The target is a PqqD family protein from Lachnospiraceae.

Target sequence: MEIKMTRKGDFVLRQIADEYVLIPYGATAEKMNQVLTLSETAAFIYEQTGDAVSAKEIAKRLGKAYDMPAEEVQEDVNAVLETFRNYGILERV

Starting nanobody, numbered sequentially along the chain: QLQLVESGGGLVQAGGSMRLSCAASRNTALFTVGWHRQAPGKQRELVAKILSDSTTYADSVKGRFTISRDNTKNTVYLQMNSLKVEDTAVYYCAAFDPLTGDSYWGQGTQVTVSS

Backbone model:
Amino acid sequence: MEIKMTRKGDFVLRQIADEYVLIPYGATAEKMNQVLTLSETAAFIYEQTGDAVSAKEIAKRLGKAYDMPAEEVQEDVNAVLETFRNYGILERV
Amino acid sequence: QLQLVESGGGLVQAGGSMRLSCAASRNTALFTVGWHRQAPGKQRELVAKILSDSTTYADSVKGRFTISRDNTKNTVYLQMNSLKVEDTAVYYCAAFDPLTGDSYWGQGTQVTVSS
């Protein structure tokens, strides 16, 4: 079954020094009062969710960006997206 | 910091069953948690892993082993049935944070299957 995700809630992704952080704001910040530290790869994946693309398409973009075959990163992409969903940052379409 | 402690290993006859437990020092519901094993003279290999409701098994254990999770106890289990001598190994619990890329490992528990 194809994995497709869309953004949920109000978050901003920032790079602070050599760290990536996902920061809740607005109404979301009232319910979620912590920031999430992300790896470079997880941050890249989050950036791709702005246009509601599939997990397959994200793996193609990640592979192209890091000069790796898409199939070698597909499992990592799926795990990151599912974890974002479990945090309530994304929802399944 | 996440600490993992395996238990339940020991000696078992071929054809028998055994259940391993992996107790975590905090909630791992948002981690990929799995079991790896290393037999003497061989490389460490994935046995089974679980993230949310998704499970993955090595071909060599499919149909015989079952991974499960009890988030209220912060514990992941590996039920091993129809054990074979080839299953003899040190079994390690591992957790992977998909967002940070951090991984955490237990110290391992010995499983010995005698014929």

All structures and effects on binding here are computed estimates, and none has been measured.

## Step 1: Positions 49 and 52

The Lys49→Val/Ser52→Thr replacement in the binder's CDR2 is predicted to reduce affinity. In the starting design, which remains the baseline, Lys49 forms a salt bridge with target Glu75, and Ser52 hydrogen-bonds to target Glu82 and Asn86. The variant has no reliable bound structure. Valine cannot pair with a charge, a plausible cost, though threonine may also contribute.

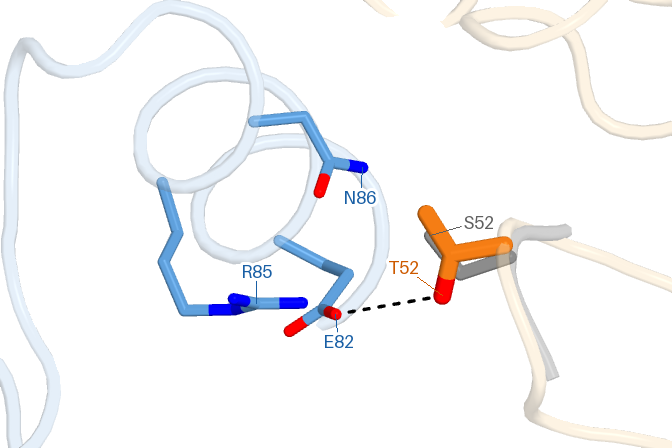
Ser52→Thr near target Glu82, Arg85 and Asn86, with the old side chain gray, the new one orange and target residues blue. In every panel, a dashed line is a polar contact in that particular model; some don't hold up in repeat predictions, and the text doesn't count them.

## Step 2: Positions 30, 52 and 99

After Leu30→Pro/Ser52→His/Leu99→Met, the binder is expected to hold the target more loosely than the baseline does. Leu30 normally rests against target Asn86 and Tyr87. Leu99, in CDR3, sits among target Leu38, Thr83, Phe84 and Tyr87, while its backbone hydrogen-bonds to target Ser39. The variant cannot be placed with confidence, so the responsible change is unclear.

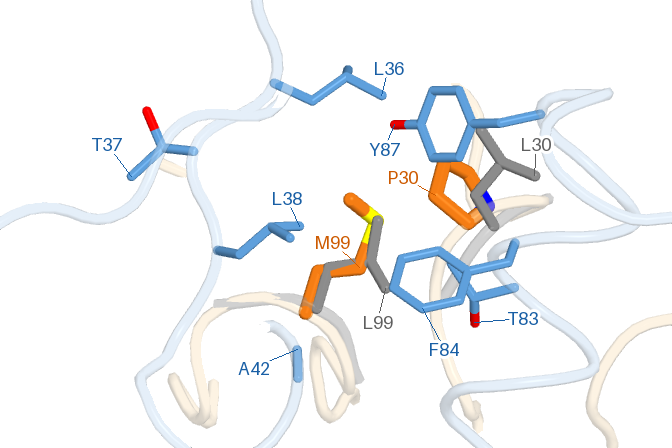
Leu99→Met and Leu30→Pro with target Leu38, Thr83, Phe84 and Tyr87.

## Step 3: Positions 98 and 99

Pro98→Ser/Leu99→Ile, by prediction: unfavorable. Baseline Pro98 lies against the target helix at Ala79, Val80 and Thr83. The new contacts are uncertain, but serine may loosen the loop and offer less nonpolar surface, while isoleucine branches closer to the backbone than leucine and may fit differently.

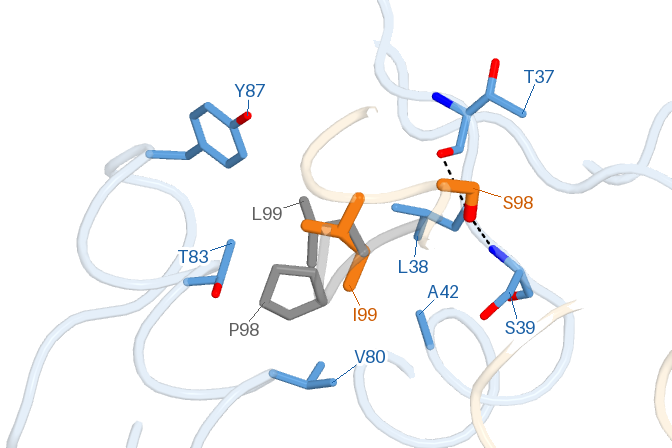
Leu99→Ile and Pro98→Ser with target Leu38, Ser39, Val80 and Thr83.

## Step 4: Positions 99 and 100

The Leu99→Tyr/Thr100→Gln replacement lowers predicted affinity. Baseline Thr100 only grazes target Thr37 and Ser39, so Leu99 has more to lose. No dependable complex emerges, perhaps because the leucine's largely nonpolar site cannot accommodate a ring tipped with a hydroxyl.

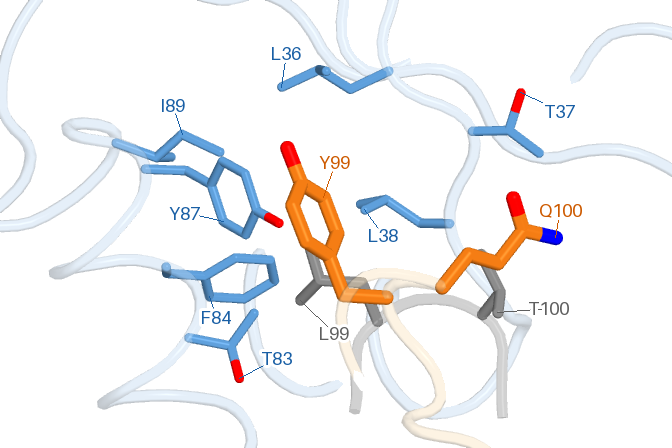
Leu99→Tyr and Thr100→Gln beside target Thr37, Leu38, Phe84 and Tyr87.

## Step 5: Positions 30 and 99

After Leu30→Trp/Leu99→His, the modelled grip is weaker than the baseline's. Both leucines touch target Tyr87, and where their replacements settle is unresolved. Polar histidine may be a poor partner for target Leu38 and Phe84, and tryptophan adds considerable bulk to CDR1.

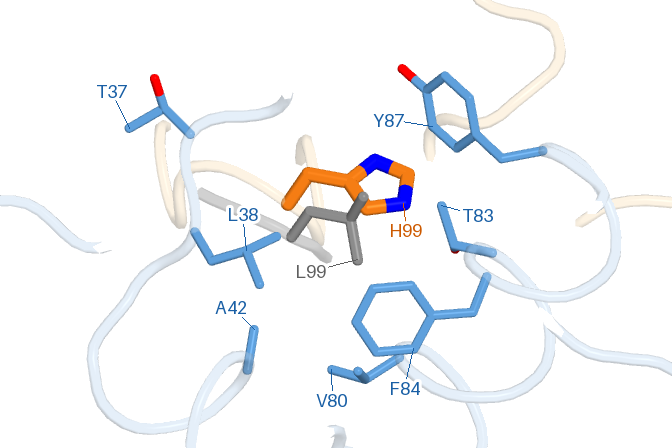
Leu99→His, overlaid on the baseline pose, among target Leu38, Val80, Phe84 and Tyr87.

## Step 6: Positions 51 and 98

Leu51→Met/Pro98→Tyr, as computed: unfavorable. Both original residues contact target Ala79, and the variant finds no convincing orientation. Tyrosine may be too large for proline's place against the helix, although its effect cannot be separated from methionine's.

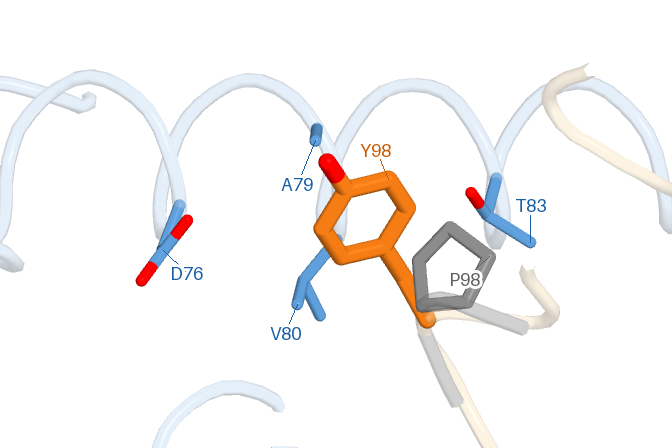
Pro98→Tyr with target Asp76, Ala79, Val80 and Thr83.

## Step 7: Positions 30, 51 and 99

The Leu30→Phe/Leu51→Val/Leu99→Trp replacement is predicted to weaken binding. It enlarges two side chains that meet target Tyr87 and shortens one that meets target Ala79. Crowding and lost reach are both possible, but the modelled complex is too uncertain to show either.

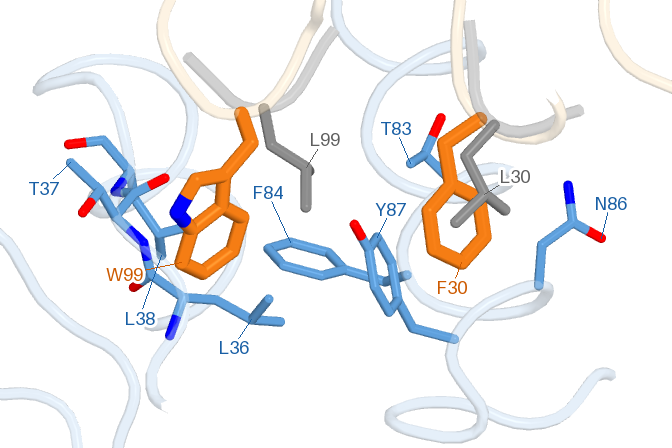
Leu99→Trp and Leu30→Phe, superimposed on the baseline pose, with target Leu38, Phe84, Asn86 and Tyr87.

## Step 8: Position 30

After Leu30→Asn, the binder is predicted to hold on far more tightly, and this design becomes the baseline. Leucine touches target Asn86 and Tyr87, whereas asparagine keeps only Tyr87, so the contacts do not explain the gain. The small amide may suit the local solvent exposure or the shape of CDR1.

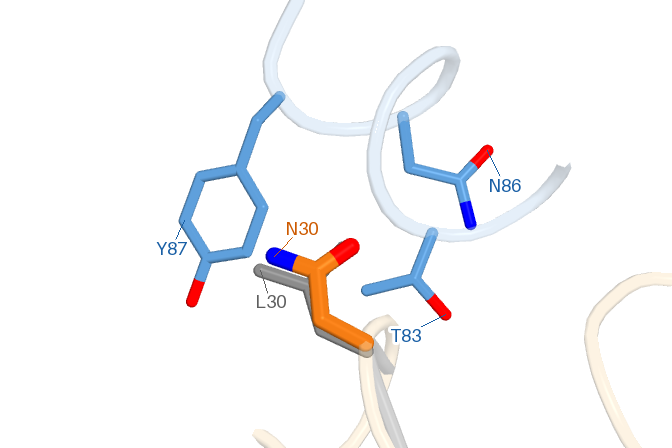
Leu30→Asn beside target Thr83, Asn86 and Tyr87.

## Step 9: Positions 98 and 99

Pro98→Leu/Leu99→Asp, by prediction: strongly unfavorable. In the baseline, Leu99 now reaches target Val80 as well as its earlier partners. The variant has no trustworthy placement. Burying a carboxylate in that nonpolar site would probably be costly, and losing proline's rigidity may add to the penalty.

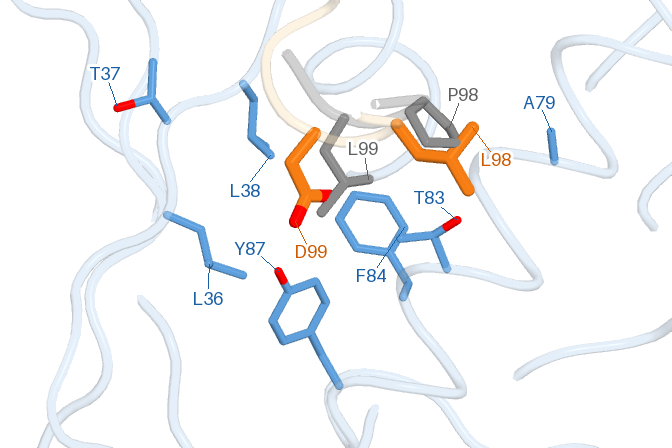
Leu99→Asp and Pro98→Leu, overlaid on the baseline pose, with target Leu38, Ala79, Thr83 and Phe84.

## Step 10: Positions 30, 51 and 98

The Asn30→Asp/Leu51→Phe/Pro98→Ile replacement reduces computed affinity. Asp30 stays against target Tyr87, adds a hydrogen bond to it and reaches target Thr83. Phe51 covers target Ala79 and Glu82, as the baseline leucine does, while Ile98 keeps target Ala79 and Val80 but gives up Thr83.

Elsewhere, binder Lys49 loses its salt bridge to target Glu75, and binder Ser52 loses its hydrogen bond and packing with target Glu82. These losses at unchanged positions may outweigh the local gains.

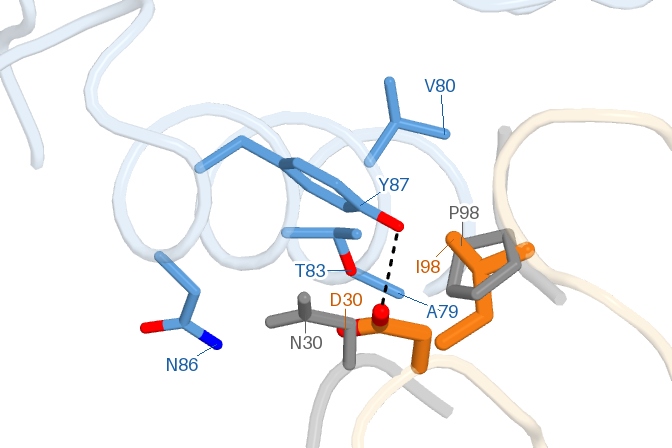
Pro98→Ile and Asn30→Asp with target Ala79, Val80, Thr83 and Tyr87.

## Step 11: Positions 30 and 56

After Asn30→Trp/Thr56→Lys, the expected hold is much looser than the baseline's. Thr56 in CDR2 only brushes target Glu75. Lysine could in principle pair with that acid, but there is no reliable structure to support this. Trading asparagine for a bulky ring beside target Tyr87 may account for the loss.

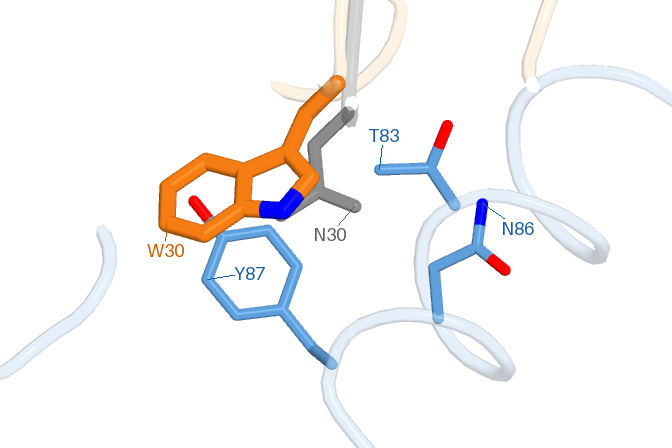
Asn30→Trp near target Thr83, Asn86 and Tyr87.

## Step 12: Positions 51 and 52

Leu51→Phe/Ser52→Tyr, as modelled: favorable, and both enter the baseline. Phe51 retains contact with target Ala79 and Glu82. Tyr52 trades serine's hydrogen bonds for packing across target Glu82, Thr83 and Asn86, while binder Pro98 loses touch with Thr83.

Broad aromatic coverage of the helix may be worth more than those hydrogen bonds. Neither replacement is tested alone, so the credit belongs to the pair.

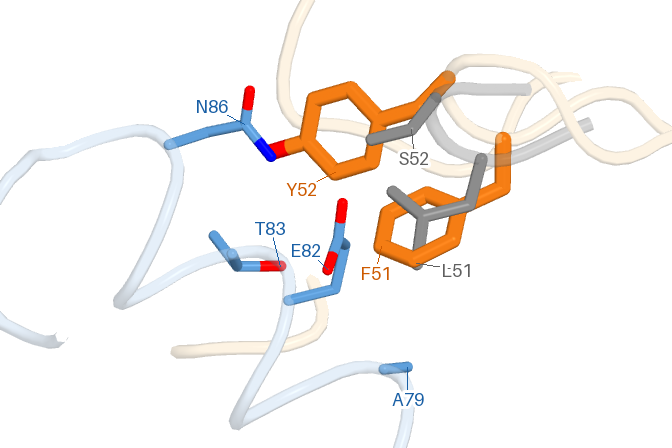
Ser52→Tyr and Leu51→Phe with target Ala79, Glu82, Thr83 and Asn86.

## Step 13: Positions 49 and 98

The Lys49→Arg/Pro98→Ile replacement sharply reduces predicted affinity. Arginine keeps the charge that pairs with target Glu75 but changes its reach and geometry. Isoleucine removes the backbone constraint beside target Ala79 and Val80. Either could matter, and the new contacts cannot be assigned.

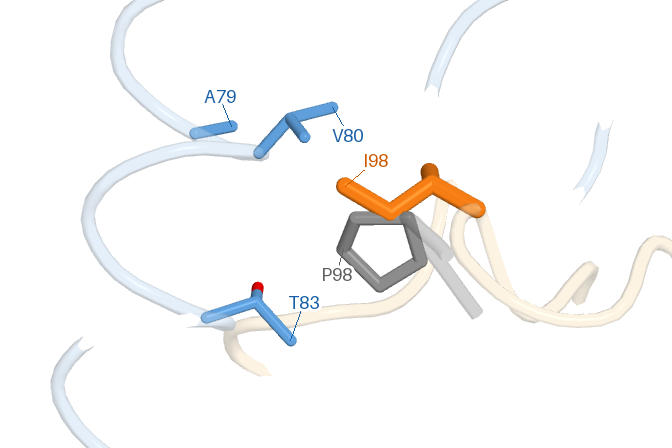
Pro98→Ile beside target Ala79, Val80 and Thr83.

## Step 14: Position 99

After Leu99→Phe, the binder is predicted to hold on far more loosely than the baseline does. This change alone leaves it without a credible binding mode. Phenylalanine is also hydrophobic, so the site formed by target Leu38, Val80, Thr83, Phe84 and Tyr87 appears to select for leucine's size and shape. A misfit could also disturb the backbone hydrogen bonding to target Ser39.

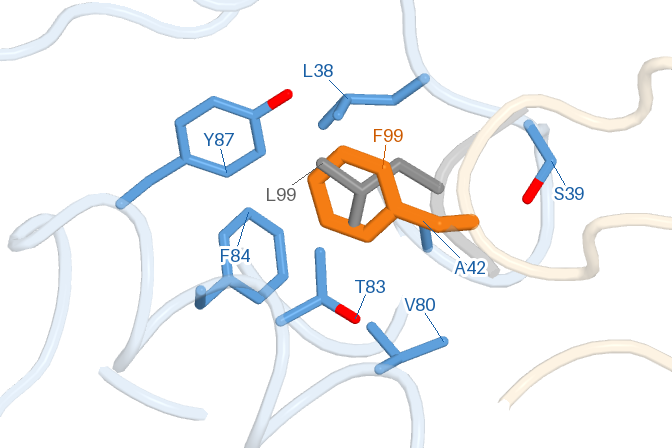
Leu99→Phe among target Leu38, Ser39, Val80, Phe84 and Tyr87.

## Step 15: Positions 31, 96 and 101

Phe31→Asn/Phe96→Tyr/Gly101→Ser, by prediction: favorable, and all three are carried forward. Positions 31 in CDR1 and 96 in CDR3 make no consistent target contact before or after. Ser101 gains a faint contact with target Ser39, while binder Thr100 stops packing against target Thr37. These contacts do not explain the improvement, which may come indirectly from loop conformation.

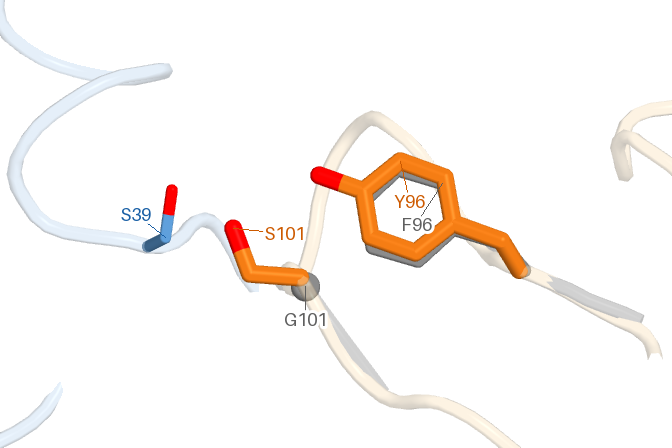
Gly101→Ser and Phe96→Tyr with target Ser39.

## Step 16: Position 30

The Asn30→Thr replacement greatly lowers expected affinity. Both side chains lean on target Tyr87, so the contacts offer no explanation. Being small and polar is apparently insufficient here, and asparagine's amide or its backbone preferences may be what matters.

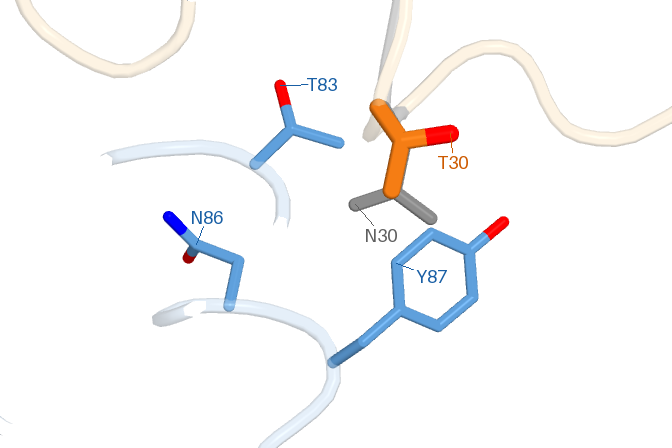
Asn30→Thr beside target Thr83, Asn86 and Tyr87.

## Step 17: Positions 99, 100 and 101

After Leu99→Lys/Thr100→Trp/Ser101→Asn, the computed grip is much weaker than the baseline's. The bound arrangement is uncertain, but lysine would bring a charge into leucine's nonpolar site. The other two replacements add bulk where the baseline only skims target Thr37 and Ser39, and may contribute too.

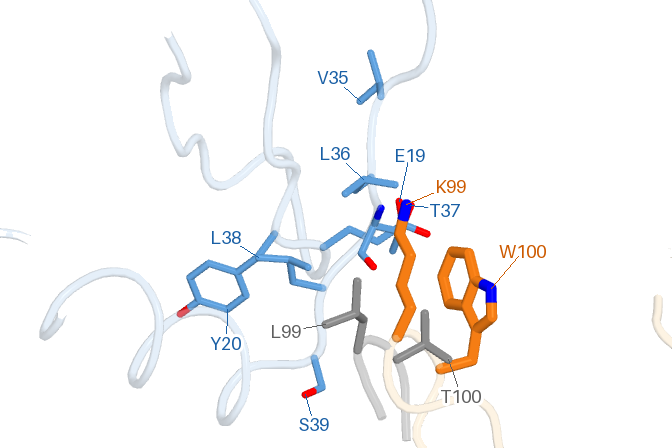
Leu99→Lys and Thr100→Trp, superimposed on the baseline pose, with target Leu36, Thr37, Leu38 and Ser39.

## Step 18: Positions 30, 49 and 98

Asn30→Met/Lys49→His/Pro98→Ile, as computed: strongly unfavorable. Histidine is shorter than lysine and mostly neutral, so it is unlikely to preserve the salt bridge to target Glu75. The asparagine beside target Tyr87 and the proline on target Ala79 and Val80 also go. With no well-defined complex, the loss cannot be apportioned.

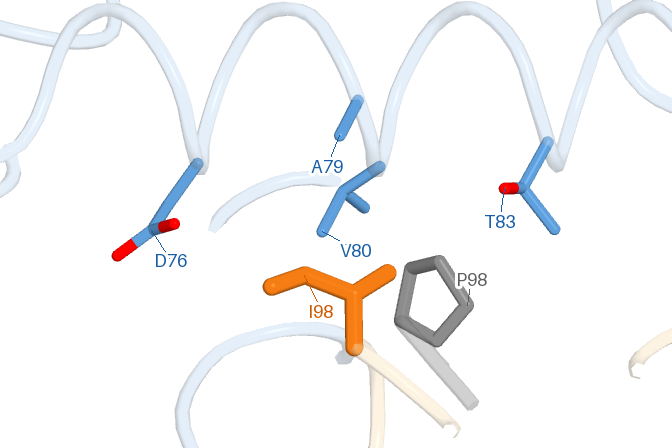
Pro98→Ile with target Asp76, Ala79, Val80 and Thr83.

## The resulting design

The best design combines Leu30→Asn, Leu51→Phe/Ser52→Tyr and Phe31→Asn/Phe96→Tyr/Gly101→Ser. It is predicted to bind far better than the starting nanobody, and its interface is modelled with confidence.

Final sequence: QLQLVESGGGLVQAGGSMRLSCAASRNTANNTVGWHRQAPGKQRELVAKIFYDSTTYADSVKGRFTISRDNTKNTVYLQMNSLKVEDTAVYYCAAYDPLTSDSYWGQGTQVTVSS

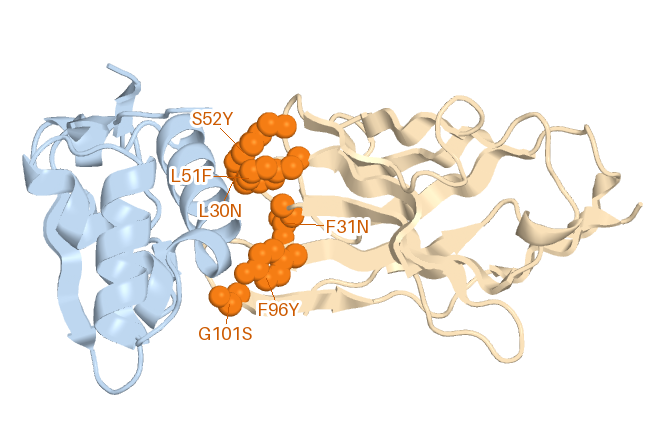
The whole final complex, with the target pale blue, the binder pale orange and side chains that differ from the start as orange spheres.

## What this target wants

The predictions favor a binder that covers the target's helical face from Glu75 to Tyr87 and reaches the neighboring Leu38 and Ser39. In CDR3, they favor Leu99 in the largely nonpolar site, with its backbone bonded to target Ser39, and compact Pro98 against target Ala79 and Val80. In CDR2, they favor Lys49 opposite target Glu75, and the aromatic pair Phe51 and Tyr52 across target Ala79, Glu82, Thr83 and Asn86. In CDR1, Asn30 beside target Tyr87 is strongly preferred to leucine or threonine. Binder Asn31, Tyr96 and Ser101 help as a group despite little direct contact.

The predictions argue against replacing binder Leu99, even with hydrophobic phenylalanine, or Asn30, even with another small polar residue. They also discourage changing Lys49 or Pro98, though less conclusively: every such variant fares worse, but each carries other replacements as well.